# Single edits to a helical minibinder against a Bacillota cullin-domain protein

The target was a protein from Bacillota annotated as containing a cullin N-terminal domain; the sequence used may represent just one domain.

Target sequence: MFETTRTYSEDQYIKKEELRKELSGVVLESVWQQIQEYRRIFRFTPYKEKPYYVTLNPYVIQKLSFCERLLLQYQQRHKEPTHSSTLTQAQRFYIEQQWPCDISETVKCFHIAIPQMYVQLICNTSIHVILRLFFLLQEHKESLLRAAELMLRCEGLCGLGDGELLQSLYRDILIDHQEHDLTYALLRFLEDLQLQISNRMVSLKRKSRQFLTYDAQTLQEVCPAMSLIQAAFYAKHHEAHHYYTIAQCMQEHDVCYETARTSMDGLVALGWYTKEKVGRKFVYYINS

The site was a mostly helical surface, addressed by an 88-residue minibinder.

Starting design: MEERLRALEREVRREAREIARMIREGRLSEEDFRAVERIFWRLHGKLVALEPESPEQAERVENAVIELIVAYLEHKLAYLQHQARLAS

Modelled complex:
Amino acid sequence: MFETTRTYSEDQYIKKEELRKELSGVVLESVWQQIQEYRRIFRFTPYKEKPYYVTLNPYVIQKLSFCERLLLQYQQRHKEPTHSSTLTQAQRFYIEQQWPCDISETVKCFHIAIPQMYVQLICNTSIHVILRLFFLLQEHKESLLRAAELMLRCEGLCGLGDGELLQSLYRDILIDHQEHDLTYALLRFLEDLQLQISNRMVSLKRKSRQFLTYDAQTLQEVCPAMSLIQAAFYAKHHEAHHYYTIAQCMQEHDVCYETARTSMDGLVALGWYTKEKVGRKFVYYINS
Amino acid sequence: MEERLRALEREVRREAREIARMIREGRLSEEDFRAVERIFWRLHGKLVALEPESPEQAERVENAVIELIVAYLEHKLAYLQHQARLAS
Repeated sequence: MFETTRTYSEDQYIKKEELRKELSGVVLESVWQQIQEYRRIFRFTPYKEKPYYVTLNPYVIQKLSFCERLLLQYQQRHKEPTHSSTLTQAQRFYIEQQWPCDISETVKCFHIAIPQMYVQLICNTSIHVILRLFFLLQEHKESLLRAAELMLRCEGLCGLGDGELLQSLYRDILIDHQEHDLTYALLRFLEDLQLQISNRMVSLKRKSRQFLTYDAQTLQEVCPAMSLIQAAFYAKHHEAHHYYTIAQCMQEHDVCYETARTSMDGLVALGWYTKEKVGRKFVYYINS
Repeated sequence: MEERLRALEREVRREAREIARMIREGRLSEEDFRAVERIFWRLHGKLVALEPESPEQAERVENAVIELIVAYLEHKLAYLQHQARLAS
């Protein structure tokens, strides 16, 4: 029984409505109560007078850790190369600090007044910065956005302190006053953050390359070994951190799989793409 | 209570302006930052010690804390950027 109820929080974070699709009646209520007792072990709340909390079990901590890895990658790539790879002191502090992923180190329960809570969220670096950001945005006060931006910049996360990103996260954050378990909102927030970071990583090279875009004719002049399909595909598809596929080539140029594969592999052989295996299929991206 | 809250709101605003002036004047040494930290914790302590008597007063305390946090972080960011420039 405990192994099964733990799965409902560690493989997914199931809602009662979804569990009702598998169980009913007395069994449903009994299993749901056991799930709640398990989740209570990992309860974390910054609130004193409100019943809201999150569950910081291994599943949720893994999601936080993944977002941290994306943030670090984004921070490294958001910087301009001409800065001589020199890091600011704040960024050095952040990179040198280890993410404390051990659940025994990150589980906290503290009850403070609202003004003290804001200072704890801003200043207490023993709490993960993404979790601090989430609770600040859950307050849904526009006046806290500037504080959140400055906090992120002080932590060396300048890319996240971008006003458009923070406004998007603030606008889209789930607020449900009837739901005391904020873990559902946190998991959705982490998904939104992942998407926003991934999209911004794809767009970083676009601005730096706007004056270096080659059309297909120019590409064939520079590299006469390129076929027309290869030149036309590459002319439209040279964004950094973007994966291109054989299927995309098939669709855009109305060619069969073998012709598309040969064209894409030819671009790799000519030095314009790198081929990488992801699961059971291959993706292609530009050479830096 | 109202009189104390108004006095504290004025003090927070005054100190936030002084902290901003320190940034403009380039007072970004470690000693300057530690002085800002002392101002921050002192005023935070006064704000937390208030017990608001109405939702309106509670919101004003929150706004004062937010103003104080922003002023503190602006100096901290400038300090950290200054330290990074010295290290490069």

The binder's second helix lay against target Q116, V119 and C123. Its third helix ran from target I114, P115 and K141, across Y118, I122, A147 and L150, to R153 and C154. All structures and outcomes described here are unverified predictions from a structural model. Each variant carried one edit and was compared with the best design so far.

## K to Y at position 76

Changing K to Y at position 76 was predicted to diminish binding sharply. In the third helix, binder K76 had rested against target C154, whereas the variant could not be placed reliably on the target. A rigid aromatic ring may have been too bulky for a spot that accommodated a slender, flexible lysine, and the lost charge may also have mattered. K76 was retained.

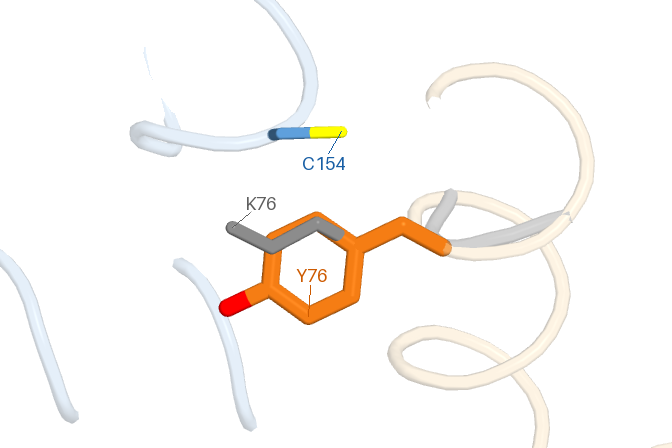
K to Y at position 76, overlaid on the earlier pose, with the old side chain in gray, the new one in orange and target C154 in blue. Each close-up shows one of several predicted models, with close polar atoms joined by dashes; the description keeps to bonds found in a majority of the models.

## L to E at position 73

With L to E at position 73, the modelled interface deteriorated severely. Binder L73, midway along the third helix, had nestled among target I122, A147, L150 and M151. No dependable binding mode emerged with glutamate, probably because burying a carboxylate among nonpolar groups strips away its water without supplying a partner. The edit was discarded.

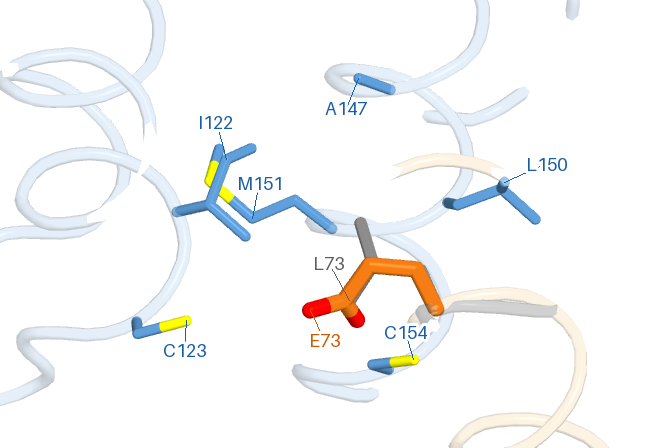
L to E at position 73, overlaid on the earlier pose near target I122, A147, L150 and M151.

## E to A at position 62

The variant with E to A at position 62 was expected to be a much weaker binder. Early in the third helix, binder E62 had formed a salt bridge with target K141 and leaned on I114 and Y118. Alanine offered neither the charge nor the reach, which may explain why the variant's position on the target became uncertain. The glutamate stayed.

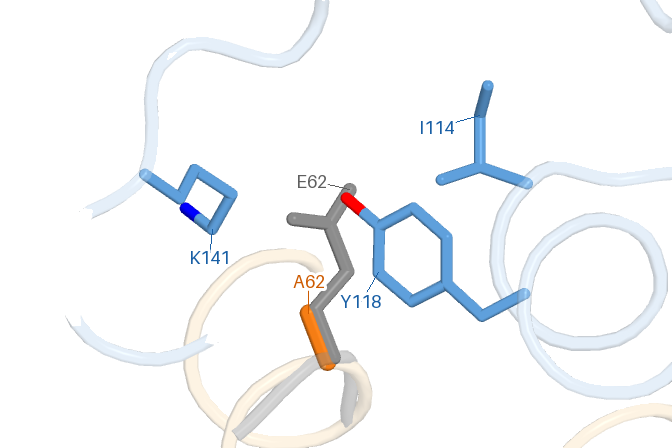
E to A at position 62, overlaid on the earlier pose beside target I114, Y118 and K141.

## L to E at position 77

Replacing L with E at position 77 was expected to reduce affinity substantially. Binder L77 had lain against target R153 and C154, one helical turn beyond position 73. Although glutamate might seem a natural partner for arginine, no convincing complex was obtained. Nonpolar contact with the cysteine and the arginine's hydrocarbon stem was apparently worth more than a possible charge pair, and leucine was kept.

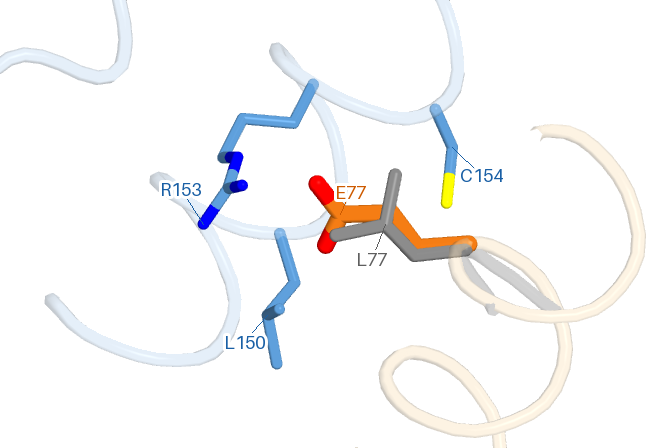
L to E at position 77, overlaid on the earlier pose near target L150, R153 and C154.

## A to T at position 84

The edit A to T at position 84 left predicted binding essentially unchanged. Neither residue made lasting contact with the target from this position near the binder's C terminus, so the added hydroxyl and methyl groups presumably had little to engage. Binder V61 lost contact with target P115 at no evident cost. The edit was not adopted.

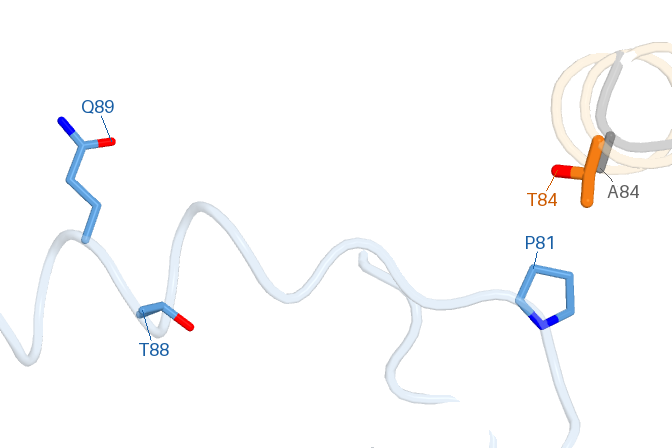
A to T at position 84, shown with target P81, T88 and Q89.

## V to M at position 65

The variant carrying V to M at position 65 underperformed in silico. Binder V65, in the third helix, had touched target P115. Methionine kept that contact and extended to V119, while binder V61 parted from P115. The extra reach may not have repaid the cost of ordering a long, flexible side chain. The starting design remained the best design so far.

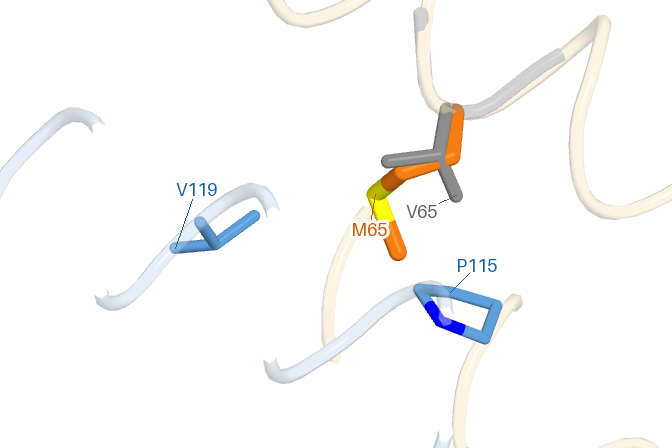
V to M at position 65, beside target P115 and V119.

## L to Y at position 77

Changing L to Y at position 77 was predicted to diminish binding. Tyrosine still met target R153, but it touched C158 instead of C154, and the binder shifted. Together with the glutamate result, this suggested that the position suited a medium-sized aliphatic side chain able to sit against C154. Leucine again stayed.

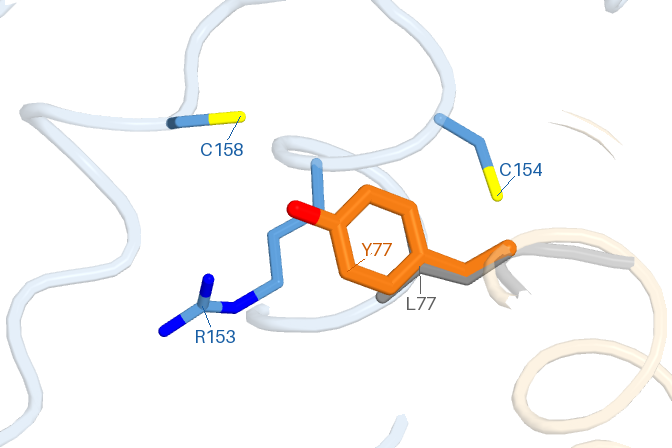
L to Y at position 77, with the old binder superimposed on the new pose near target R153, C154 and C158.

## L to G at position 73

The variant with L to G at position 73 underperformed badly in silico. Glycine removed the side chain that had filled the space among target I122, A147, L150 and M151, and the model found no reliable placement. Glycine also tends to destabilize helices. Both replacements at this position were consistent with a need for nonpolar bulk, and L73 was preserved.

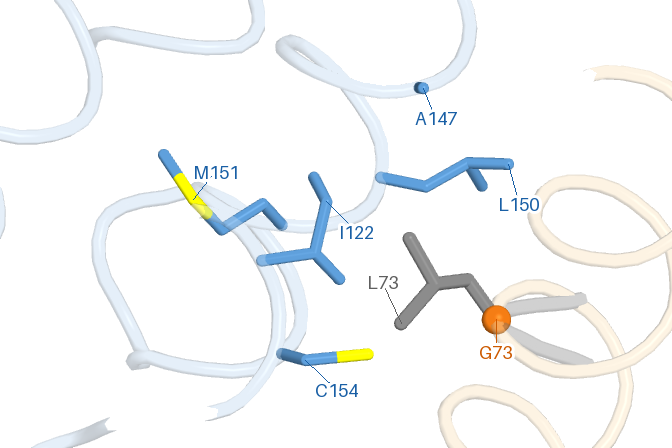
L to G at position 73, overlaid on the earlier pose among target I122, A147, L150, M151 and C154.

## I to L at position 69

With I to L at position 69, the modelled interface improved. Binder I69, in the third helix, had contacted target Y118, V119 and I122; leucine kept only I122, and the binder settled differently. Binder W41 gained target C123, and binder V65 gained target Y118. Meanwhile, binder F40, V48 and V61 lost their respective contacts with target C123, Q116 and P115.

Leucine branches farther from the backbone than isoleucine and favors helices more, so it may have let the surrounding residues seat more comfortably. This variant became the best design so far.

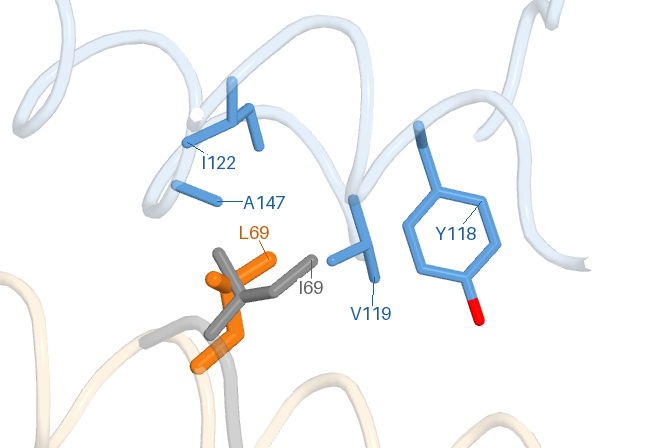
I to L at position 69, shown with target Y118, V119, I122 and A147.

## E to R at position 62

On the L69 background, E to R at position 62 was expected to reduce affinity drastically. Binder E62 had rested on target Y118 and paired with K141. Arginine put a like charge near that lysine, and no trustworthy arrangement was found. Since alanine had fared similarly, loss of the salt bridge was a plausible common cause. The edit was dropped.

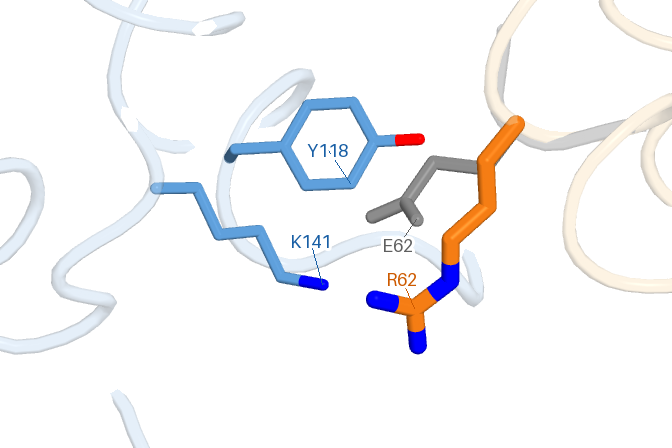
E to R at position 62, overlaid on the earlier pose beside target Y118 and K141.

## L to H at position 69

The modelled interface deteriorated greatly with L to H at position 69. Binder L69 had pressed against target I122, but the histidine variant had no well-defined position on the target. A flat, polar ring was probably a poor match in both shape and chemistry for this nonpolar patch. L69 was kept.

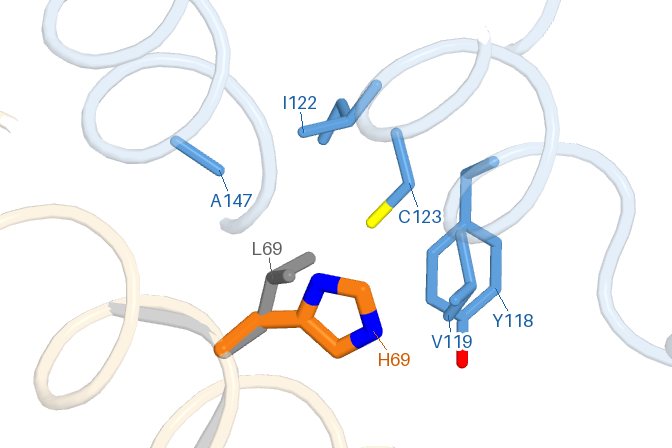
L to H at position 69, overlaid on the earlier pose near target Y118, V119, I122, C123 and A147.

## L to M at position 69

The variant with L to M at position 69 was expected to be a far weaker binder. Methionine touched target Y118 and V119 as well as I122, as isoleucine had, and the binder moved. Binder V48 regained target Q116, but binder W41 lost target C123 and binder V65 lost target Y118. Binder E62 also stopped lying against target K141.

Hydrophobicity alone thus seemed insufficient: leucine's particular shape may have allowed better packing nearby, although the contacts did not explain the size of the drop. Leucine was carried forward.

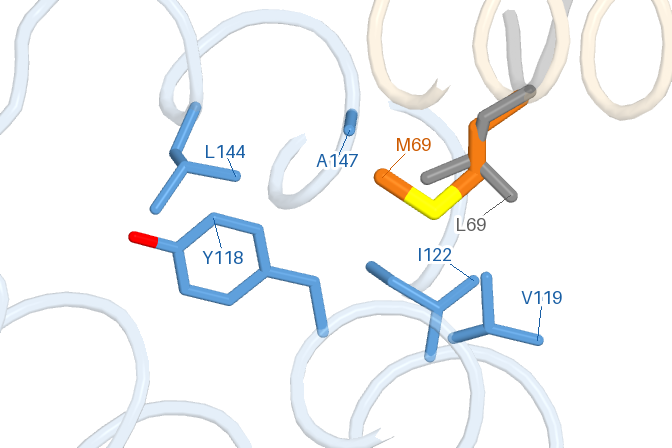
L to M at position 69, shown with target Y118, V119, I122, L144 and A147.

## E to T at position 37

Changing E to T at position 37 was predicted to boost binding. Binder E37, in the second helix, had made no consistent contact, and threonine only grazed target W99. The binder shifted, however, bringing its F33 against target W99, its W41 against target I103 and its Y79 against target I95.

The benefit therefore appeared indirect: a smaller, uncharged residue may have let the binder approach a hydrophobic surface that glutamate had disfavored. This variant, carrying L69 and T37, became the best design so far.

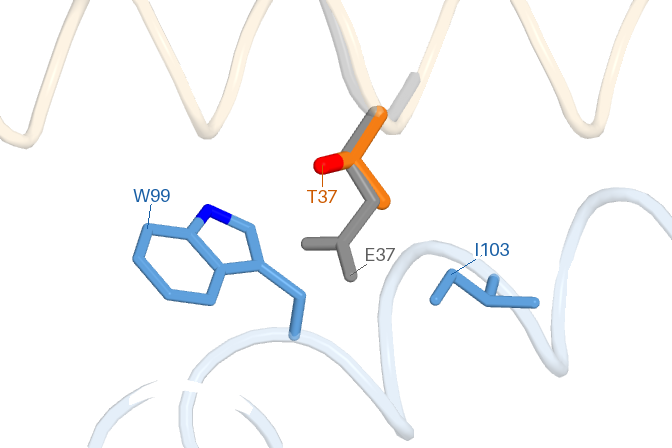
E to T at position 37, with the old binder superimposed on the new pose near target W99 and I103.

## V to L at position 48

The variant with V to L at position 48 performed about as well in silico as the best design so far. In the second helix, binder V48 had by then come to rest on target P115; leucine met A113 and Q116 instead. Binder R38 gained target F110, and binder W41 gained target F110 and I112, while binder H44 lost target V119. These exchanges apparently balanced out, and valine was retained.

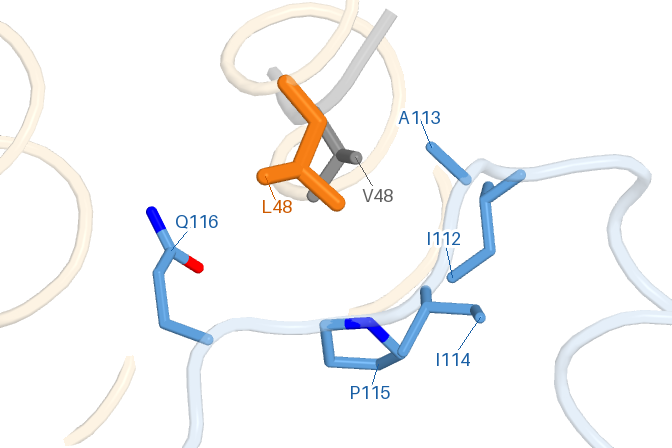
V to L at position 48, beside target I112, A113, I114, P115 and Q116.

## Y to F at position 79

Replacing Y with F at position 79 was not expected to alter affinity appreciably. Both rings lay against target I95 from the third helix, suggesting that the hydroxyl contributed little. Binder W41 traded target I103 for F110, while binder H44 and L69 picked up target P115 and A147, respectively. The edit was not carried forward.

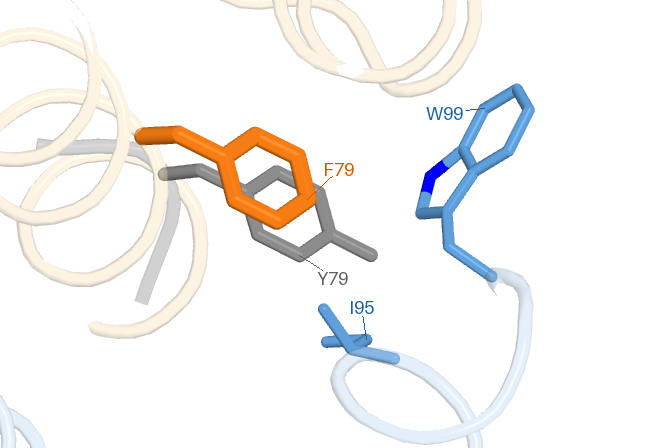
Y to F at position 79, shown with target I95 and W99.

## The final design

The best design overall combined I to L at position 69 with E to T at position 37. It outperformed the starting design in silico by a wide margin, and its interface was modelled with confidence.

Final design: MEERLRALEREVRREAREIARMIREGRLSEEDFRAVTRIFWRLHGKLVALEPESPEQAERVENAVIELLVAYLEHKLAYLQHQARLAS

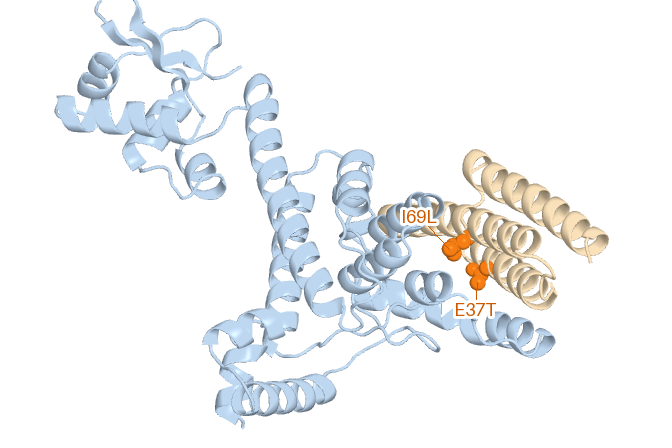
The final complex, with the target in pale blue, the binder in pale orange and the side chains that differ from the start as orange spheres.

## What the predictions favored at this site

The predictions favored a row of leucines on the binder's third helix: L69 against target I122, L73 among target I122, A147 and L150, and L77 against target R153 and C154. Binder I66 and V70 continued this nonpolar face, with a compact valine at position 65 beside target Y118.

Charged residues flanked the row. Binder E62 paired with target K141 and tolerated neither replacement tried. Binder K76, preferred over tyrosine, paired with target E96 in the final model. Binder E74 paired with target R146, although it was never varied.

On the second helix, a small, neutral threonine at position 37 was favored, accompanying contacts of binder F33 with target W99 and binder W41 with target I103. Binder positions 48, 79 and 84 tolerated conservative edits without benefit.

The predictions argued against glutamate at binder positions 73 and 77, glycine at 73, tyrosine at 76 and 77, histidine at 69, and methionine at 65 and 69. Overall, they favored a close fit of the helical face over side chains that simply reached more of the target.